The starting design was an 86-residue helical minibinder set against a YkgJ family cysteine cluster protein from the TACK group.

Target sequence: MAAPPRGHQYVPWRQVSSWACIRCGECCRRFLVTLTPGEAMNLARKYGIPMVARGVKYVMPCKADGSCLFLEEEGGVAVCTIYFERPYVCRMYPFHVSRRDLGGGDDALYVDRDGLKLYVYVDVTCRGVGRGRPVRSLVPVVVSLWRRAVGV

Starting binder sequence: NELKELKKELKKLAIKFQFMSEKERKKEFLKFLKKHGLKADKKSAKEKYFFFMDLIESLLEMSKDGEGEEESLIEIAKDFLKDKNQ

Structure prediction before any mutation:
Amino acid sequence: MAAPPRGHQYVPWRQVSSWACIRCGECCRRFLVTLTPGEAMNLARKYGIPMVARGVKYVMPCKADGSCLFLEEEGGVAVCTIYFERPYVCRMYPFHVSRRDLGGGDDALYVDRDGLKLYVYVDVTCRGVGRGRPVRSLVPVVVSLWRRAVGV
Amino acid sequence: NELKELKKELKKLAIKFQFMSEKERKKEFLKFLKKHGLKADKKSAKEKYFFFMDLIESLLEMSKDGEGEEESLIEIAKDFLKDKNQ
């Protein structure tokens, strides 16, 4: 379980009404994207990019300017050239899922269909907060991604 | 019925979207809008496209389990399609 980076503000998911990605590209330019070993291997095989280890984790290689290799810009809009093959962390952001209550109690609690109790948070510094779909429609998708990523 | 047919249509489209370029996806999205009698001005079309892309990704994820919150996503899609062009 990775703690959220400093400079972000995570709140329980029930405190956020809606979210959408507005394609601002800030996370693609600023974040260190961590990869599962399977993700790192898959991307290396498919796209010919190096597997880059950082400690016990793999990370997405960056362009010379520090931004993600797969980030492009079209008419002022950020485009991920592998949108439907994005790493789990990219697909889940701005959501963070934890097995432990990191604060907020019931406001963060999500009980999945098999009874698994999880605690879900939203990084409200993401510019997409307040836009798009109800967060309640997004949390099941995020939990599904998280469970696939960790193997539960 | 009506939701089952929309679900089938969206799942078929989602499969295509995964292997298209961004330009091809925009063209397919505009075809989808036209098929359902919808139009959007230039600004609204861009936001609707991003919404649609994100909805397709969510649908693909929920479809992998074969169960779950898939139906709520189809209801959201239905509401999106009933939105007027005005």
């Amino acid at each position: 379980m990775a703690a959220p980076p400093r400079g972000h503000q995570y709140v329980p998911w029930r405190q956020v009404s809606s979210w959408a990605c507005i394609r601002c590209g800030e996370c693609c330019r600023r974040f260190l994207v961590t990869l599962t070993p399977g993700e790192a291997m898959n991307l290396a095989r498919k796209y010919g990019i190096p597997m880059v280890a950082r400690g016990v984790k793999y990370v997405m290689p960056c362009k010379a300017d520090g931004s993600c290799l797969f980030l492009e810009e079209e008419g002022g809009v950020a485009v991920c050239t592998i949108y439907f093959e994005r790493p789990y962390v990219c697909r889940m952001y701005p959501f963070h899922v934890s097995r432990r209550d990191l604060g907020g109690g019931d406001d963060a609690l999500y009980v999945d269909r098999d009874g698994l109790k999880l605690y879900v948070y939203v990084d409200v510094t993401c510019r997409g907060v307040g836009r798009g779909r109800p967060v309640r429609s997004l949390v099941p998708v995020v939990v599904s991604l998280w469970r696939r990523a960790v193997g539960v | 019925n009506e939701l089952k047919e929309l679900k089938k249509e969206l799942k078929k489209l989602a499969i295509k979207f995964q292997f298209m370029s961004e330009k091809e996806r925009k063209k397919e999205f505009l075809k989808f809008l036209k098929k359902h009698g919808l139009k959007a001005d230039k600004k609204s079309a861009k936001e609707k496209y991003f919404f649609f892309m994100d909805l397709i990704e969510s649908l693909l994820e929920m479809s992998k389990d074969g169960e779950g919150e898939e139906e709520s996503l189809i209801e959201i899609a239905k509401d999106f399609l009933k939105d007027k062009n005005q």

All structures and binding outcomes described here were computed by a structure prediction model, not measured.

The binder's third helix made most of the contacts. Binder F17, Q18, R25, M53, I56, E57 and L60 gathered around F84 in a target loop. Binder D54, E57 and E61 formed salt bridges with target arginines, while binder S58, E61 and M62 lay against the target helix bearing V141. Each variant was made from, and compared with, the best binder so far, called the template.

The first variant, D54T, replaced an aspartate that formed a salt bridge with target R23 and a hydrogen bond with target Y83. It was predicted to bind much more weakly, and the model could not place it reliably. Threonine is uncharged and branches close to the backbone, so it probably could not stand in for a carboxylate serving both partners.

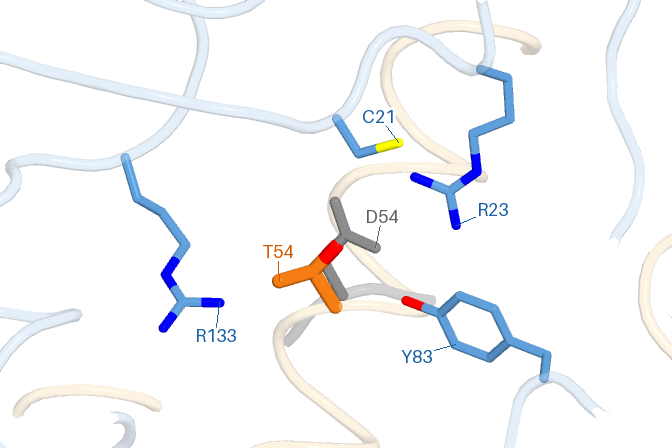
D54T superposed on the template, with the old side chain in gray, the new one in orange and target C21, R23, Y83 and R133 in blue. Each close-up shows one of several predicted models, with close polar atoms joined by dashes; only those that persist from model to model count as bonds in the text.

M62L and E67D came together. The methionine rested on target P140 and V141, and the glutamate had no lasting contact. The pair was predicted to improve binding and became the template. Binder L62 kept both contacts and D67 grazed target R113, although binder D65 lost its salt bridge to target R148. The less flexible leucine may suit this nonpolar patch, but neither mutation was tested alone.

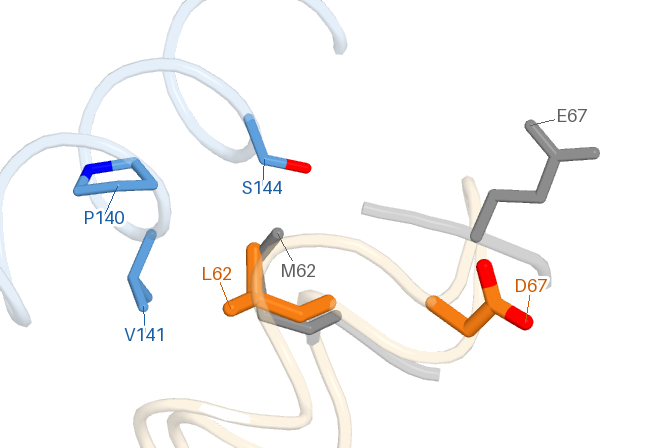
M62L and E67D, with target P140, V141 and S144.

E57K was paired with D67E. Binder E57 had a hydrogen bond to target Y83, packing against Y83, F84 and R91, and salt bridges to R86 and R91; binder D67 only brushed target R113. The predicted effect was strongly negative. The lysine lay against target R91 and hydrogen-bonded to its backbone, but the salt bridges were gone, and binder E67 made no consistent contact. A positive charge beside two arginines was the likelier problem, though the second mutation may have contributed.

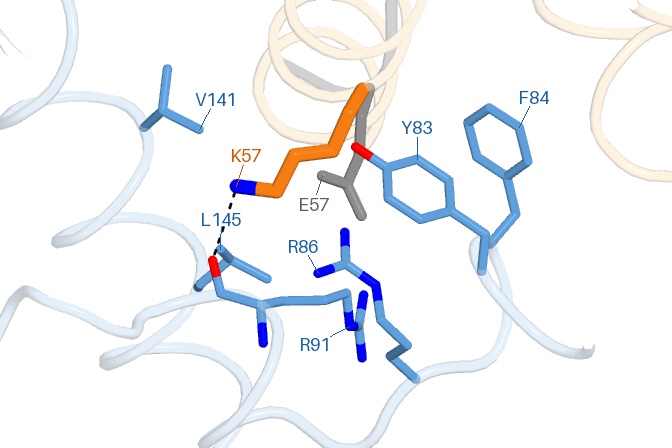
E57K, with target Y83, F84, R86 and R91.

The next variant combined R25M, at an arginine lying against target F84, with L55I, at a leucine lying against target R133. It was predicted to impair binding severely. Both new side chains kept those partners, and the only loss was between binder L62 and target P140. The contacts did not explain so large a change.

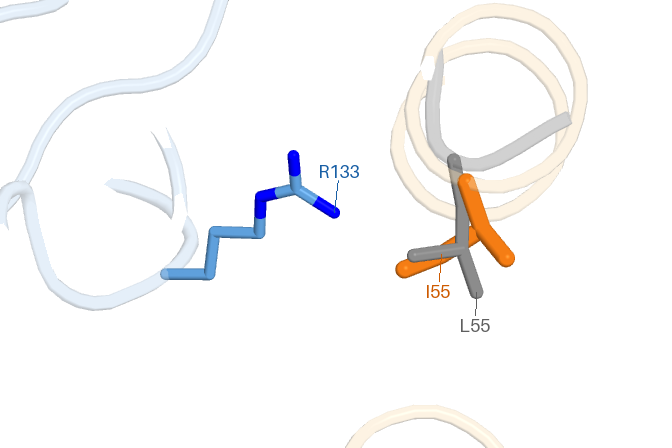
L55I, with target R133.

F17L, F50A and E61S were made at once. Binder F17 touched target F84, and binder F50 covered target R23 and V77. Binder E61 bridged to target R91 and R148, packed along V141, S144 and L145, and hydrogen-bonded to the last two. Much weaker binding was predicted, with no dependable placement on the target. Shrinking three interface side chains probably removed too much packing and charge pairing, but their shares could not be separated.

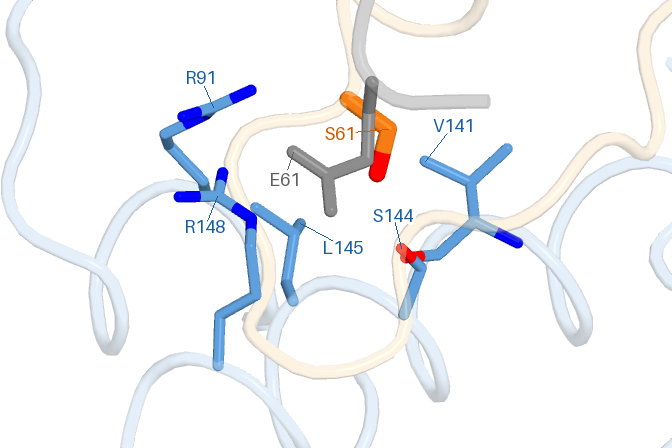
E61S superposed on the template, with target R91, V141, S144, L145 and R148.

R25A, F51L and L62I altered side chains that met target F84, target R133 and the target P140–V141 patch, respectively. This set was predicted to be highly deleterious, and its position on the target was uncertain. Alanine offers little surface, leucine lacks a flat ring to lay against arginine, and isoleucine is less at home in a helix than leucine. Any of these could have mattered.

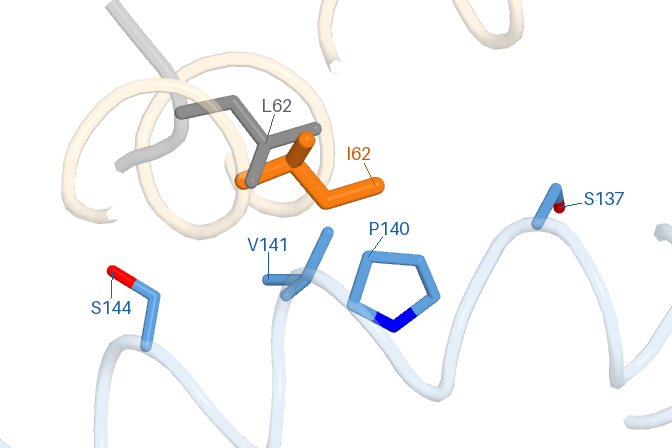
L62I superposed on the template, with target S137, P140, V141 and S144.

Another variant carried M53L, E57S and E61P. Binder M53 sat against target Y83 and F84, while the two glutamates between them paired with target R86, R91 and R148. The predicted effect was negative and large, and no trustworthy complex emerged. Proline was a natural suspect, since it both removed a well-connected carboxylate and tends to break helices.

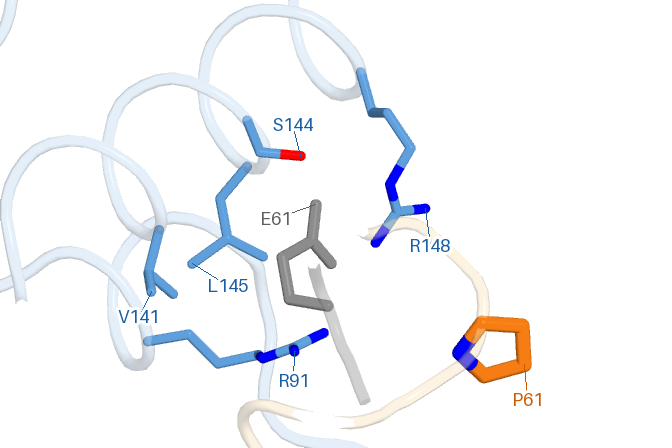
E61P superposed on the template, with target R91, V141, S144, L145 and R148.

E69K reversed the charge of a fourth-helix residue that leaned on target P140. The variant was predicted to bind more tightly and was adopted as the template. The lysine formed a salt bridge with target D112 and packed against R113. Binder D65 also regained its bridge to target R148, and binder D67 made a backbone hydrogen bond with target R113. The likely lesson was that local charge counts, because even this arginine-rich surface offered an acidic partner.

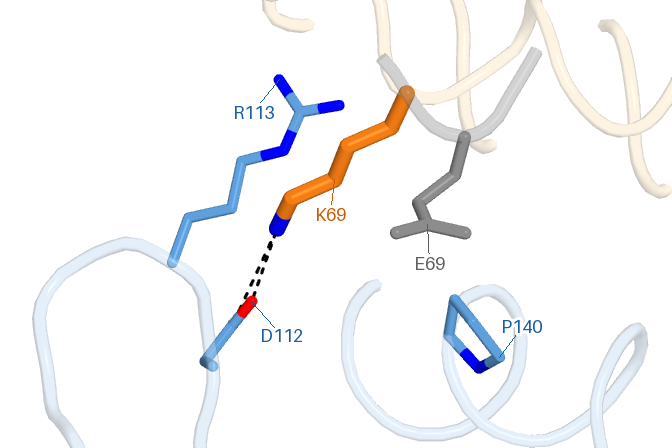
E69K, with target D112, R113 and P140.

I76D changed an isoleucine that just reached target S137. It was predicted to be neutral, and the template was kept. The aspartate hydrogen-bonded to S137, but a bond at the edge of an interface may only replace one made with water.

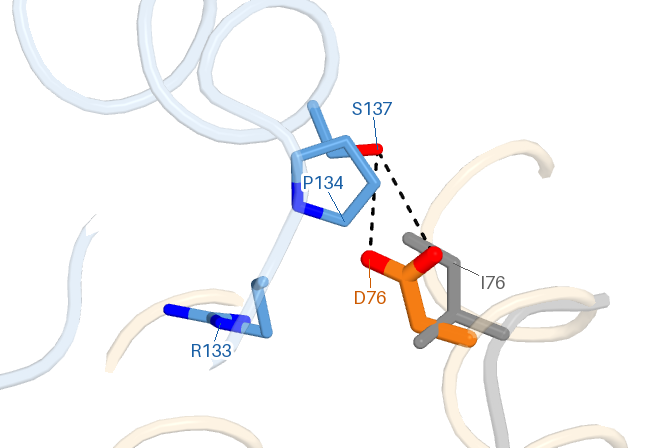
I76D, with target R133, P134 and S137.

E57A trimmed away the carboxylate that engaged target Y83, R86 and R91, on a residue that also touched target F84. Predicted binding was essentially unchanged, so the glutamate stayed. Alanine retained only the F84 contact. Apparently the glutamate's polar contacts gave little net benefit, perhaps because burying a charge has its own cost. This suggested that E57K had introduced something unfavorable rather than removed something essential.

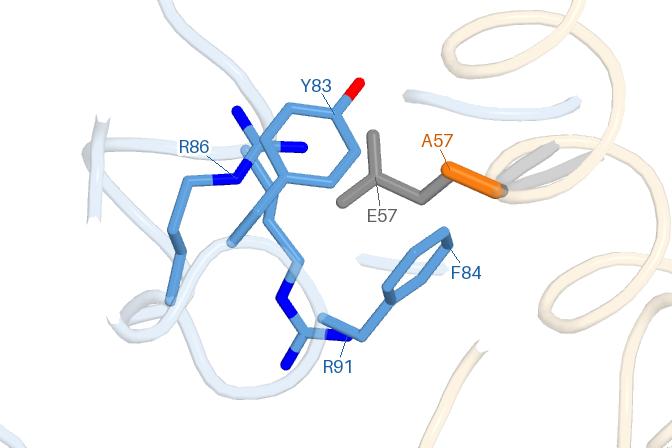
E57A, with target Y83, F84, R86 and R91.

S72E lengthened a serine that had no regular partner on the target. The predicted effect was negligible, and the mutation was set aside. The glutamate skimmed target R136 and S137, probably too lightly to matter, and a salt bridge appeared between binder K26 and target E74.

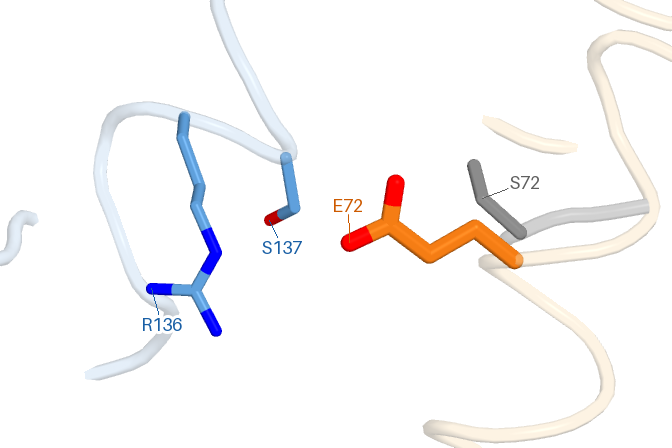
S72E, with target R136 and S137.

E47K and Y49M changed two third-helix residues, neither in sustained contact with the target in the template. Together they were predicted to impair binding greatly, and the model found no convincing arrangement. Direct contacts could not account for this. Binder E47 had paired with target R131 in the starting design, so a lysine might have been repelled, or the tyrosine might have supported the binder's own fold.

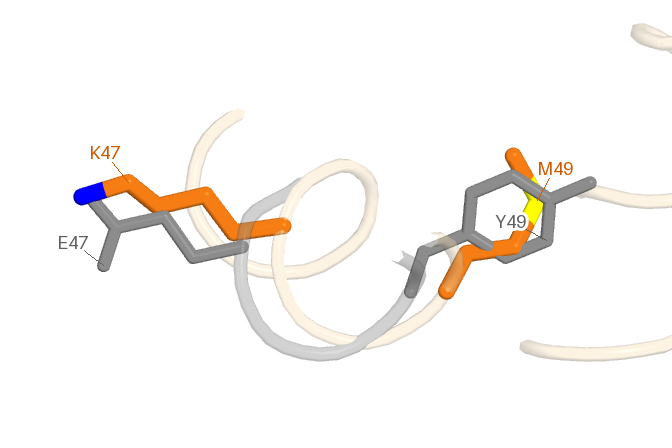
E47K and Y49M, with no target residue near enough to be drawn.

S58D was tried with I76D. The serine hydrogen-bonded to target R133 and touched V141, and the isoleucine lay at the fringe of target S137. This variant was predicted to bind more weakly. Binder D58 kept the V141 contact and gained salt bridges to target R91 and R133, and binder D76 met target R133 and S137, but binder M53 came off target F84. Since I76D alone had been predicted to be neutral, suspicion fell on S58D, whose charge may have been costly to bury beside a valine.

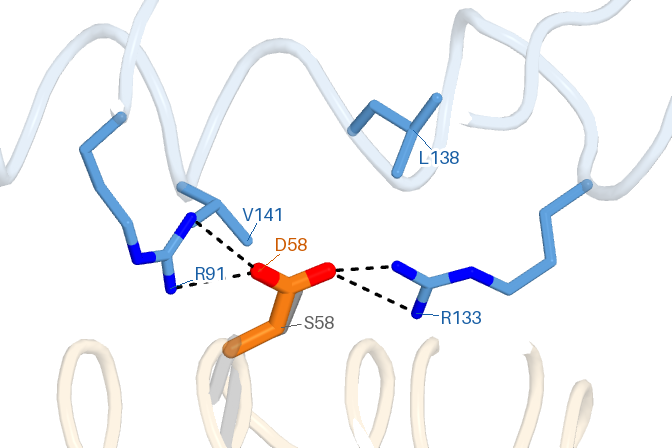
S58D, with target R91, R133, L138 and V141.

L55Y, E57S and D65N affected, in turn, the packing on target R133, the network around target Y83, F84, R86 and R91, and a salt bridge to target R148. The combination was predicted to be neutral and was not carried forward. Binder Y55 scarcely reached R133, binder S57 hydrogen-bonded to R86, and binder N65 did so to target S144 and R148. Hydrogen bonds may have offset the lost bridges, and position 57 again seemed to tolerate a small, uncharged residue.

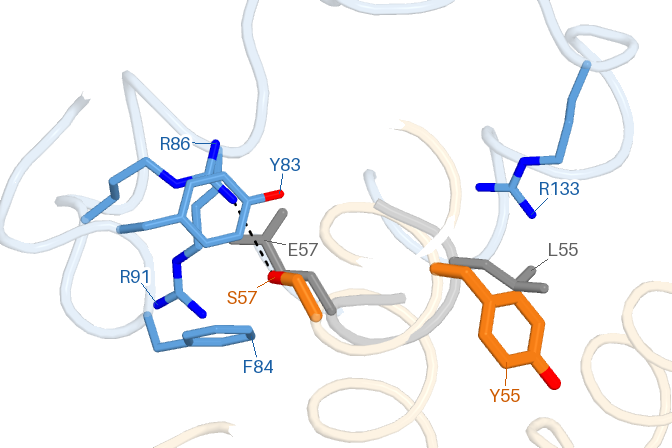
E57S and L55Y, with target Y83, F84, R86, R91 and R133.

L60D and E61N replaced a leucine on target F84 and the glutamate spanning target R91, V141, S144, L145 and R148. The prediction was for far weaker binding. The binder adopted a different pose, with D60 near target T34 and H96, and N61 near target H8 and F31. Putting a charge against an aromatic ring while removing the neighboring salt bridges probably left the original site unattractive.

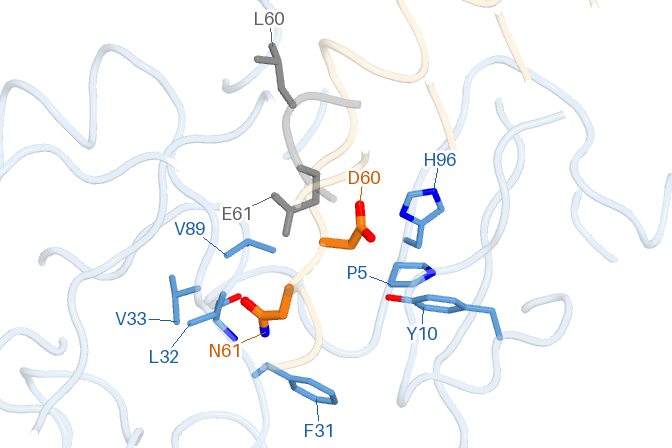
E61N and L60D in the superposed binders, with target residues including Y10, F31 and H96.

R25Y, on its own, exchanged the arginine against target F84 for an aromatic ring. It was predicted to be strongly deleterious. The tyrosine still touched F84, but binder I56 and L60 no longer did, binder E57 lost its packing on target Y83, and binder E22 came close to the like-charged target E74. All three replacements at position 25 had appeared in variants with much weaker predicted binding. Arginine's combination of reach and charge may have organized this cluster, although only the tyrosine was tested in isolation.

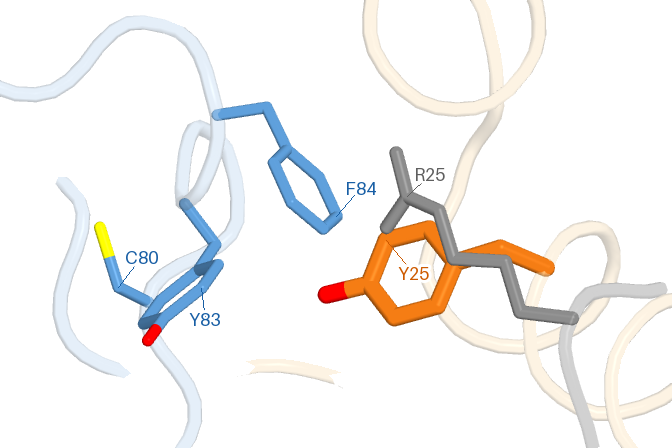
R25Y, with target C80, Y83 and F84.

L33A, E71K and S72E changed three residues without persistent target contacts. The trio was predicted to be beneficial and became the template. Binder A33 and K71 remained off the interface, while binder E72 settled on target P140. Binder D79 gained packing and a salt bridge with target R133 and a hydrogen bond with S137, and binder D67 lost its backbone bond to target R113. S72E alone had shown no predicted gain, so its companions may have helped reseat the fourth helix.

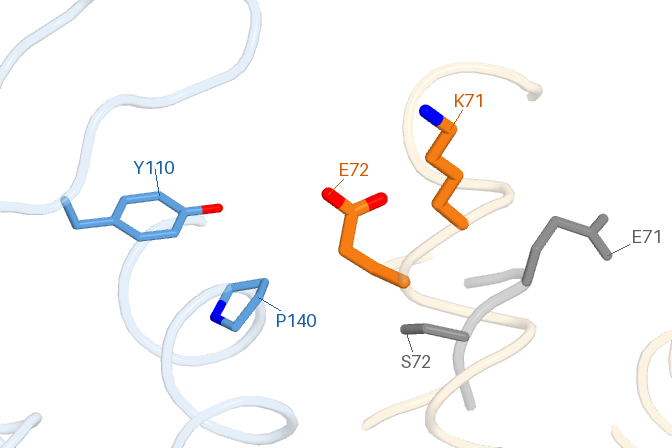
S72E and E71K, with target Y110 and P140.

This template was the best design overall. It carried L33A, M62L, E67D, E69K, E71K and S72E, and was predicted to bind far more tightly than the start, with a confidently modelled interface.

Final binder sequence: NELKELKKELKKLAIKFQFMSEKERKKEFLKFAKKHGLKADKKSAKEKYFFFMDLIESLLELSKDGDGKEKELIEIAKDFLKDKNQ

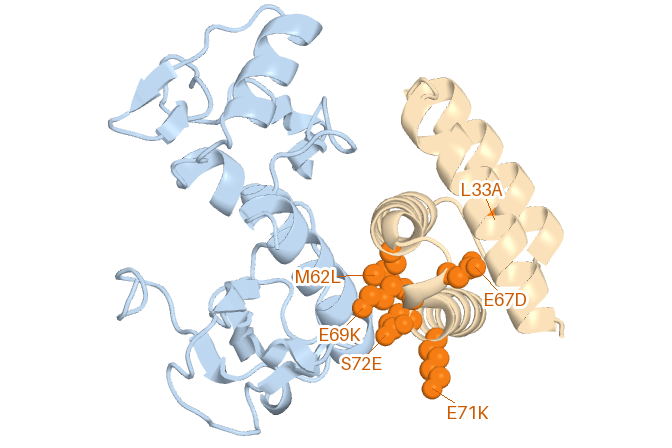
The whole final complex, with the target in pale blue, the binder in pale orange and side chains that differ from the start as orange spheres.

Taken together, the predictions favored a binder that enclosed target F84 with R25 and the nonpolar F17, M53, I56 and L60, and laid aromatic F50 and F51 against target R23 and R133. They favored aspartate at binder 54 for target R23 and Y83, and glutamate at binder 61 for target S144 and R148. Binder leucine 62 suited target P140 and V141, lysine 69 suited target D112, and aspartate 79 suited target R133 and S137. Of these, only positions 25, 54 and 69 were probed singly.

Binder position 57 accepted glutamate or small neutral residues, and position 58 appeared to prefer serine to aspartate. The predictions argued against losing D54 or R25 and, less directly, against a positive charge at 57, an acid at 60, replacing E61, or changing E47 and Y49 together. Extra salt bridges did not reliably improve predicted binding. The gains came from adjusting the end of the third helix and the fourth helix while the cluster around target F84 stayed intact.